# Fitting a nanobody to a helix and its neighbouring loops

How does a binder grip a surface where greasy and charged groups sit side by side? The site on this target, the Ancylobacter protein annotated as propeptide PepSY and peptidase M4, mixes leucine, isoleucine and alanine with acids and an arginine along a helix, while nearby loops offer backbone for hydrogen bonds. A binder has to cover the hydrophobic patches without stranding the polar groups.

Target sequence: MTRTTSIPASFLASLLALAFLSTPLSAQATIGIDEALTIARAQGMTVVAKLEHEHEKGVSKWEAEGLGADGKKMEIEIDAVSGKILKKDVK

Starting nanobody: QVQLAESGGGLVQPGGSLRLSCSASGGINSIRYVGWYRQAPGKQRELVASILSFSSVRTNYADSVKGRFTISRDNVEKRVYLEMNNLKPEDTAVYYCNAMNAFDDYWGQGTQVTVSS

Numbering is sequential along each chain rather than by an antibody scheme. All structures and binding outcomes here come from computation, and none is measured. Each round mutates the nanobody in its best form so far, the incumbent, and is compared with it.

## CDR2 and CDR3 along the helix

Round 1. Is the Leu52→Val/Met100→Val variant a tighter or a looser binder than the starting design?

Prediction: Neither; affinity is about the same. In CDR2, Leu52 lies against target Glu35, Thr38 and Ile39, whereas the shorter valine reaches only Glu35. In CDR3, Val100 keeps methionine's contacts with target Arg41 and Ala42. New contacts from binder Arg58 may offset the losses. The starting design stays.

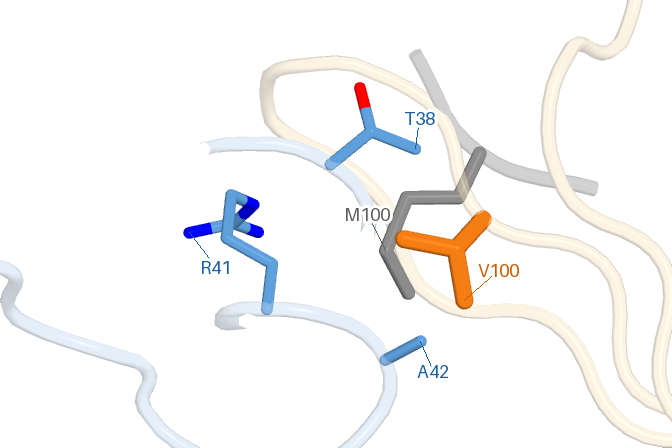
Met100→Val beside target Thr38, Arg41 and Ala42, with the old side chain gray, the new one orange and target residues blue. Each close-up shows one of several predicted models, with close polar atoms joined by dashes; the text follows the consensus of the predictions, so the two can differ.

Round 2. Does Leu52→Ile make the association less stable?

Prediction: No, stability is about the same. Isoleucine retains only target Ile39 of leucine's partners, which suggests that the exact shape of this hydrophobic side chain matters little here. Leucine stays.

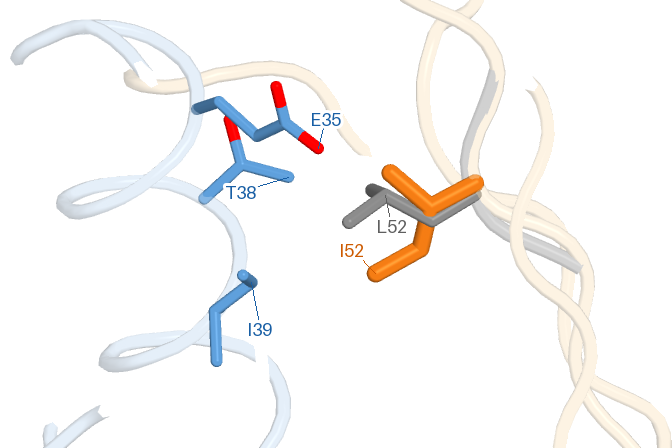
Leu52→Ile with target Glu35, Thr38 and Ile39.

Round 3. Does Asn101→Leu/Asp105→Tyr disrupt the association?

Prediction: Yes, it is disrupted. In the incumbent's CDR3, the Asn101 backbone hydrogen-bonds to target Arg41, and Asp105 grazes that residue. The variant has no reliable pose. Less polar side chains may suit the arginine poorly, but neither mutation can be singled out.

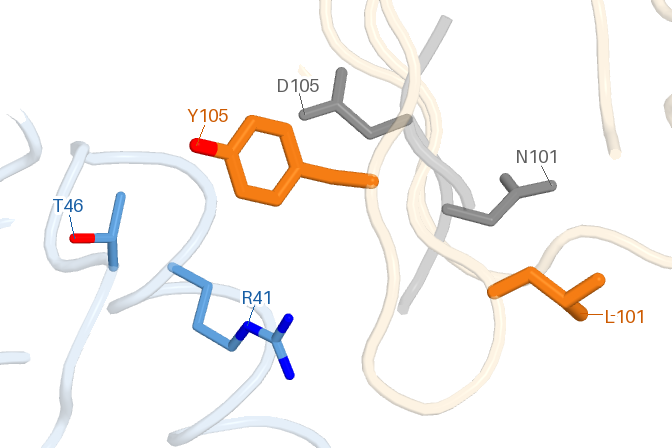
Asn101→Leu/Asp105→Tyr with target Arg41 and Thr46.

## CDR2 between helix and loops

Round 4. For binding, is Leu52→Ile/Arg58→Glu an upgrade or a downgrade?

Prediction: A downgrade. Binder Arg58 forms a salt bridge with target Glu35 and hydrogen-bonds to the backbone of target Val81 and Ser82. Glutamate would face a like charge and could not donate those bonds. The variant's placement is uncertain, but Ile52 alone is tolerated, so suspicion falls on Glu58.

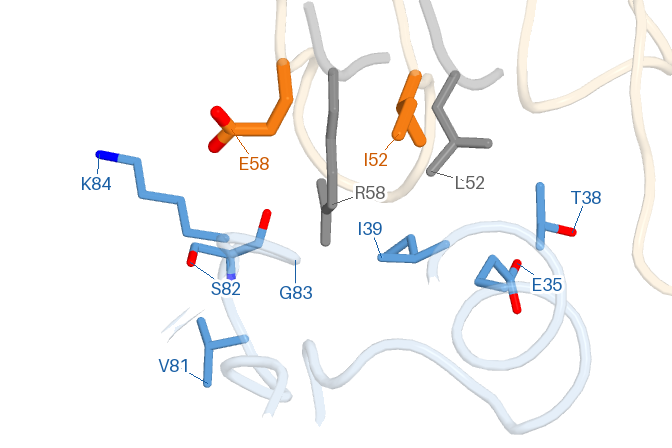
Leu52→Ile/Arg58→Glu with target Glu35, Ile39, Val81 and Ser82.

Round 5. Does Arg58→Leu/Asp104→Asn bind more tightly or more loosely than the incumbent?

Prediction: More loosely. Leucine offers neither arginine's charge nor its hydrogen bonds, while CDR3 loses an acid that brushes target Arg41. No dependable pose emerges, and either change could contribute.

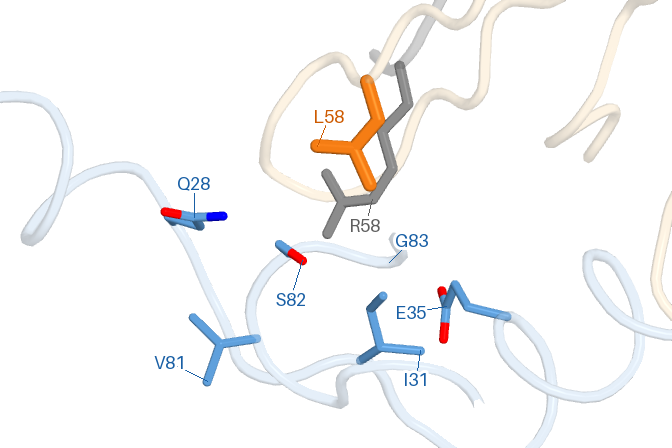
Arg58→Leu with target Ile31, Glu35, Val81 and Ser82.

## The CDR3 tip and the CDR2 contacts

Round 6. Does Phe103→Ile destabilize the association?

Prediction: No, it becomes more stable. The CDR3 phenylalanine rests on target Leu37; isoleucine gives that up and only skims target Arg41. Elsewhere, binder Tyr33 gains target Thr38, binder Tyr37 hydrogen-bonds to the backbone of target Ala42, and binder Arg58 meets target Ile31. The smaller residue may let the rest settle better. This variant becomes the incumbent.

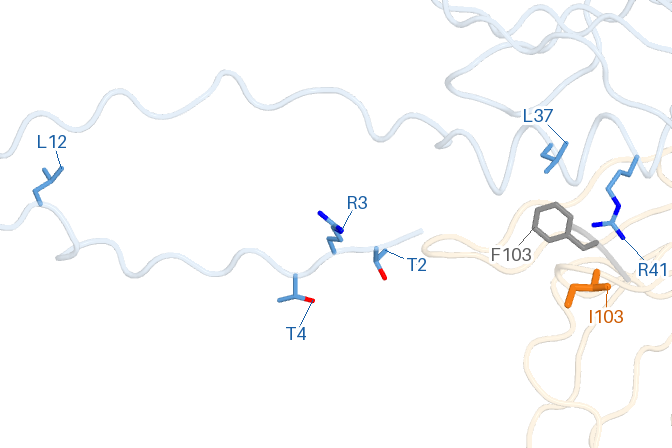
Phe103→Ile with target Leu37 and Arg41.

Round 7. Does Arg58→Tyr disrupt binding?

Prediction: Yes, severely. Arginine now touches target Ile31, pairs with Glu35 and bonds to the Val81 backbone. Tyrosine has bulk and a hydroxyl but no positive charge, and probably cannot serve these partners together. Its pose is unresolved.

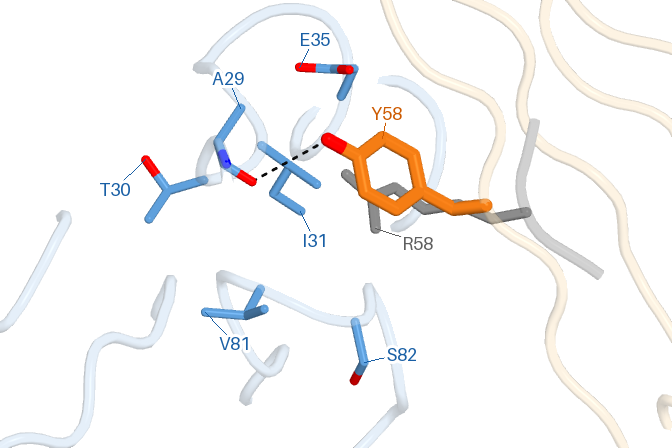
Arg58→Tyr with target Ile31, Glu35 and Val81.

Round 8. Is Ala102→His an upgrade or a downgrade?

Prediction: Neither; a sideways move. Both CDR3 residues hydrogen-bond to target Arg41 through their own backbone, a contact that needs no particular side chain. Alanine stays.

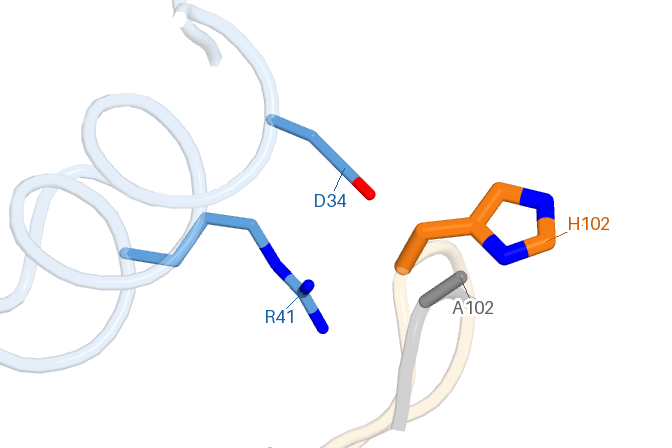
Ala102→His with target Asp34 and Arg41.

Round 9. Is the Arg58→Ile variant a tighter or a looser binder?

Prediction: Much looser. Isoleucine might suit target Ile31, but it cannot reproduce arginine's bonds to target Glu35 and Val81. With no trustworthy pose to inspect, the missing polar reach is the likely explanation.

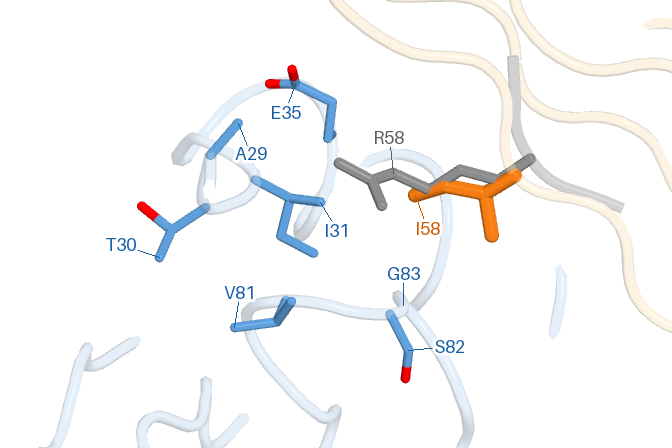
Arg58→Ile with target Ile31, Glu35 and Val81.

Round 10. Does Phe54→Leu/Arg58→Pro make the association less stable?

Prediction: Yes, stability falls. In CDR2, Phe54 covers target Asp34, Glu35 and Thr38. Leucine is smaller, and proline removes arginine's polar bonds while constraining the backbone. The variant cannot be placed with confidence, and the two effects cannot be separated.

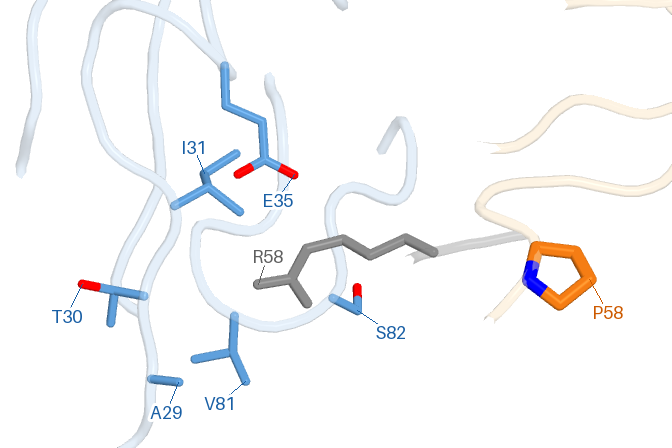
Arg58→Pro, with the variant laid onto the earlier design's pose, near target Ile31, Glu35 and Val81.

## CDR1 and its neighbours

Round 11. Does Tyr33→Leu disrupt the association?

Prediction: No, it promotes it. The CDR1 tyrosine contacts target Thr38 and Ala42, whereas leucine contacts Thr38 and Ile39, a plausible hydrophobic match. The pose shifts: binder Phe54 leaves the helix, binder Arg32 settles against target Glu35 and Thr38, and binder Arg58 regains target Ser82. The benefit may lie in this whole rearrangement. Leu33 joins Ile103 in the incumbent.

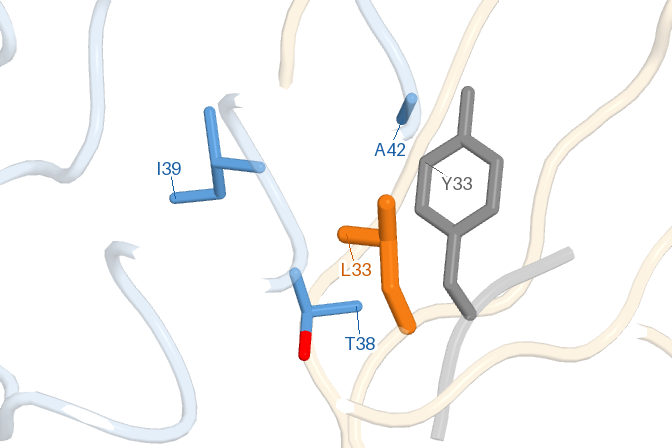
Tyr33→Leu with target Thr38, Ile39 and Ala42.

Round 12. Is Ser55→Pro/Ile103→Phe an upgrade or a downgrade?

Prediction: A large downgrade. Ser55 in CDR2 has no consistent partner, while proline contacts target Ala29, Thr30 and Ile31, and binder Arg32 gains a salt bridge to target Glu35. Phe103, however, loses the backbone hydrogen bond that Ile103 now makes to target Arg41. The added contacts do not explain the decline; proline's rigidity or the returning ring might.

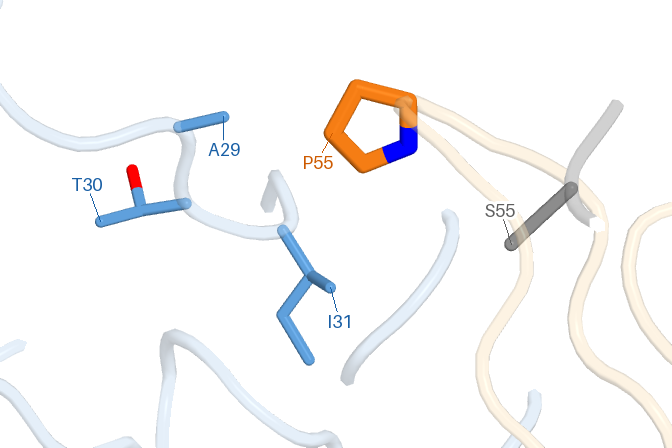
Ser55→Pro, with the old binder laid onto the new pose, beside target Ala29, Thr30 and Ile31.

Round 13. On this newer incumbent, does Arg58→Tyr tighten or loosen binding?

Prediction: It loosens it greatly. Arginine here touches target Ile31 and Ser82 and bonds to the Val81 backbone. Tyrosine lies against target Ile39, Ser82 and Gly83 in a shifted pose, and binder Thr59 loses its backbone bond to target Lys84. Packing apparently cannot replace these hydrogen bonds.

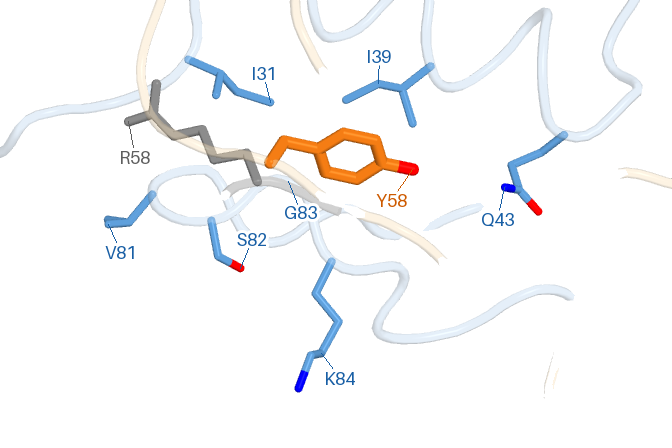
Arg58→Tyr with target Ile31, Ile39, Val81, Ser82, Gly83 and Lys84.

## The helix face around Thr38 and Arg41

Round 14. Does Ile103→Thr make the association less stable?

Prediction: No, stability is about the same. Threonine loses the backbone bond to target Arg41 and merely brushes it. Neither that bond nor a fully hydrophobic side chain seems essential here. Isoleucine stays.

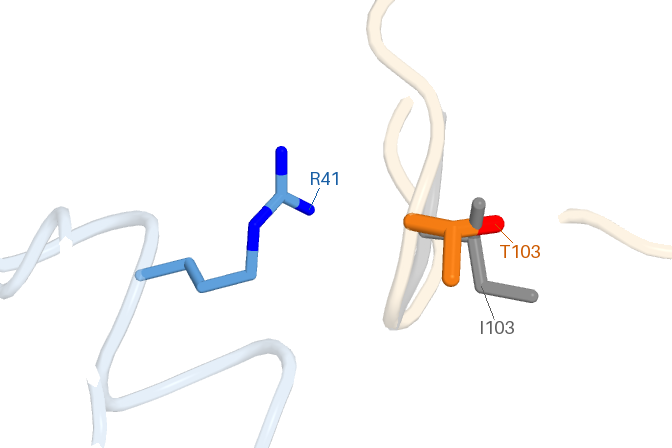
Ile103→Thr with target Arg41.

Round 15. Does Ala102→Trp disrupt the association?

Prediction: Yes, badly. Alanine now sits against target Leu37, its backbone bonded to target Thr38. Tryptophan yields no credible pose and is probably too large, although histidine is tolerated in the earlier arrangement.

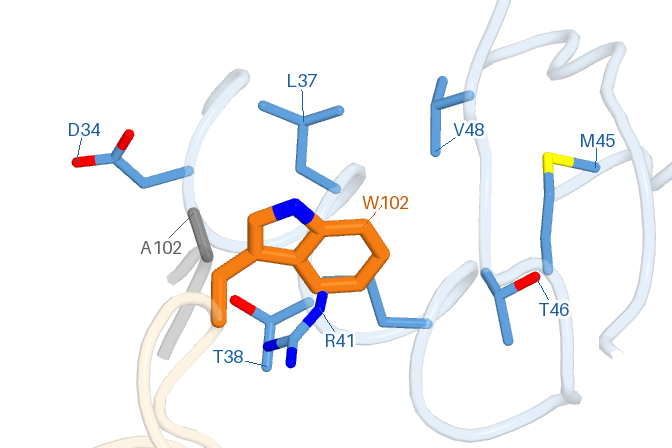
Ala102→Trp, with the variant laid onto the earlier design's pose, near target Leu37, Thr38 and Arg41.

Round 16. Is Leu52→Val/Asp104→Ile an upgrade or a downgrade?

Prediction: A downgrade. The binder takes a different pose, with Val52 on target Thr38 in place of leucine's Glu35 and Ile39. Ile104 loses aspartate's light touch on target Arg41. Val52 belongs to a neutral pair in round 1, so it cannot simply take the blame.

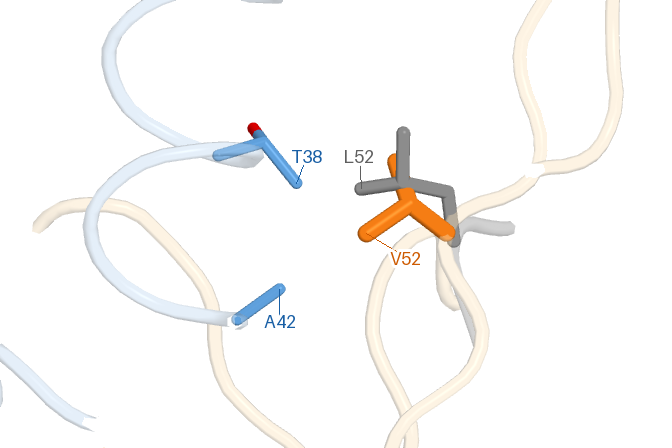
Leu52→Val, with the old binder laid onto the new pose, beside target Thr38 and Ala42.

Round 17. Is Met100→Lys/Asp104→Thr a tighter or a looser binder?

Prediction: Tighter. Lysine keeps methionine's contacts with target Arg41 and Ala42 and adds Thr38, while Thr104, like aspartate, only grazes Arg41. Lysine's long chain may pack well enough to offset its charge lying near that arginine and the loss of binder Ile103's backbone bond. Neither mutation is tested alone, and both enter the incumbent.

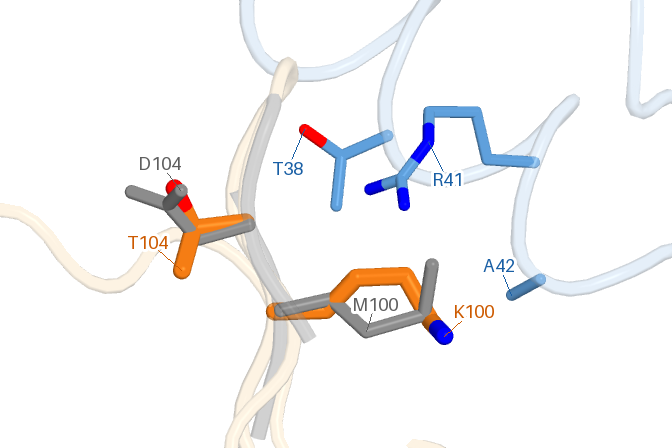
Met100→Lys/Asp104→Thr with target Thr38, Arg41 and Ala42.

Round 18. Does Leu33→Ile destabilize the association?

Prediction: Yes, greatly. Both isomers contact target Thr38 and Ile39, and binder Arg32 even gains salt bridges to target Asp34 and Glu35. But binder Leu47 loses target Ala42, and binder Thr59 and Asn60 lose hydrogen bonds to target Lys84 and Gly83. Branching closer to the backbone may disturb these more distant contacts. Leucine stays.

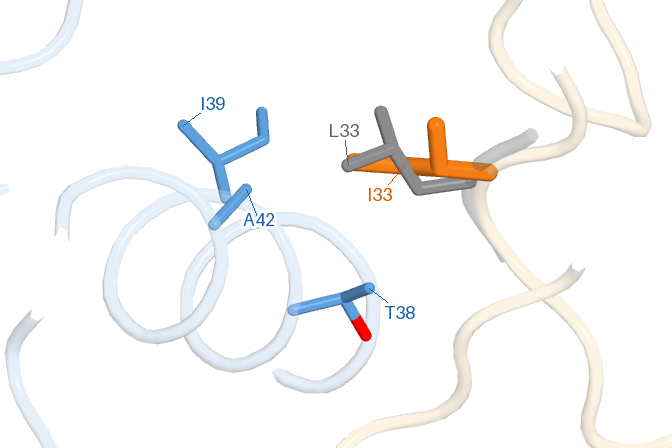
Leu33→Ile with target Thr38, Ile39 and Ala42.

## What this target wants

The best design comes from round 17 and carries Tyr33→Leu/Met100→Lys/Phe103→Ile/Asp104→Thr. It is predicted to bind far better than the starting nanobody, with moderate confidence in the modelled interface.

Final nanobody: QVQLAESGGGLVQPGGSLRLSCSASGGINSIRLVGWYRQAPGKQRELVASILSFSSVRTNYADSVKGRFTISRDNVEKRVYLEMNNLKPEDTAVYYCNAKNAITDYWGQGTQVTVSS

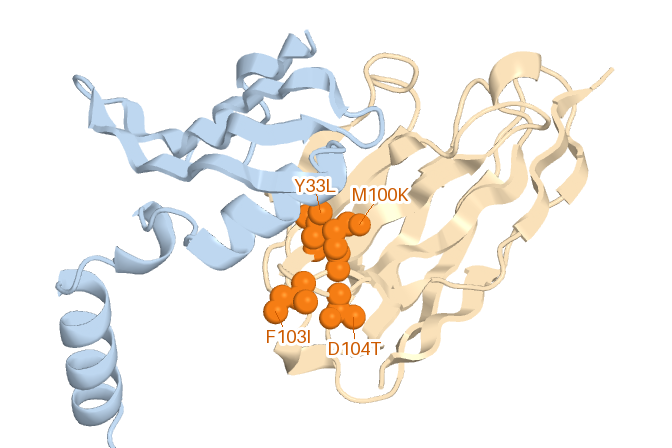
The whole final complex, with the target pale blue, the binder pale orange and side chains that differ from the start shown as orange spheres.

Along the helix, the predictions favor aliphatic packing: binder Leu33 on target Thr38 and Ile39, Leu52 on Glu35 and Ile39, and framework Leu47 on Ala42, with binder Arg32 lying against target Glu35 and Thr38. Position 33 prefers leucine to both tyrosine and isoleucine, while position 52 seems more forgiving.

At the target's loops, they favor hydrogen bonding. Binder Arg58 reaches the backbone of target Ala29 and Val81, and every variant replacing it fares worse. Binder Thr59 and Asn60 extend that network across target Gly83, Lys84 and Ile85.

In CDR3, they favor keeping the backbones of Asn101 and Ala102 against the helix, with Asp105 paired to target Arg41. Isoleucine or threonine suits position 103, and Lys100 is supported together with Thr104. The changes to avoid are tryptophan at 102, a return to phenylalanine at 103, and giving up hydrogen bonds to the target's loops in exchange for extra packing or salt bridges.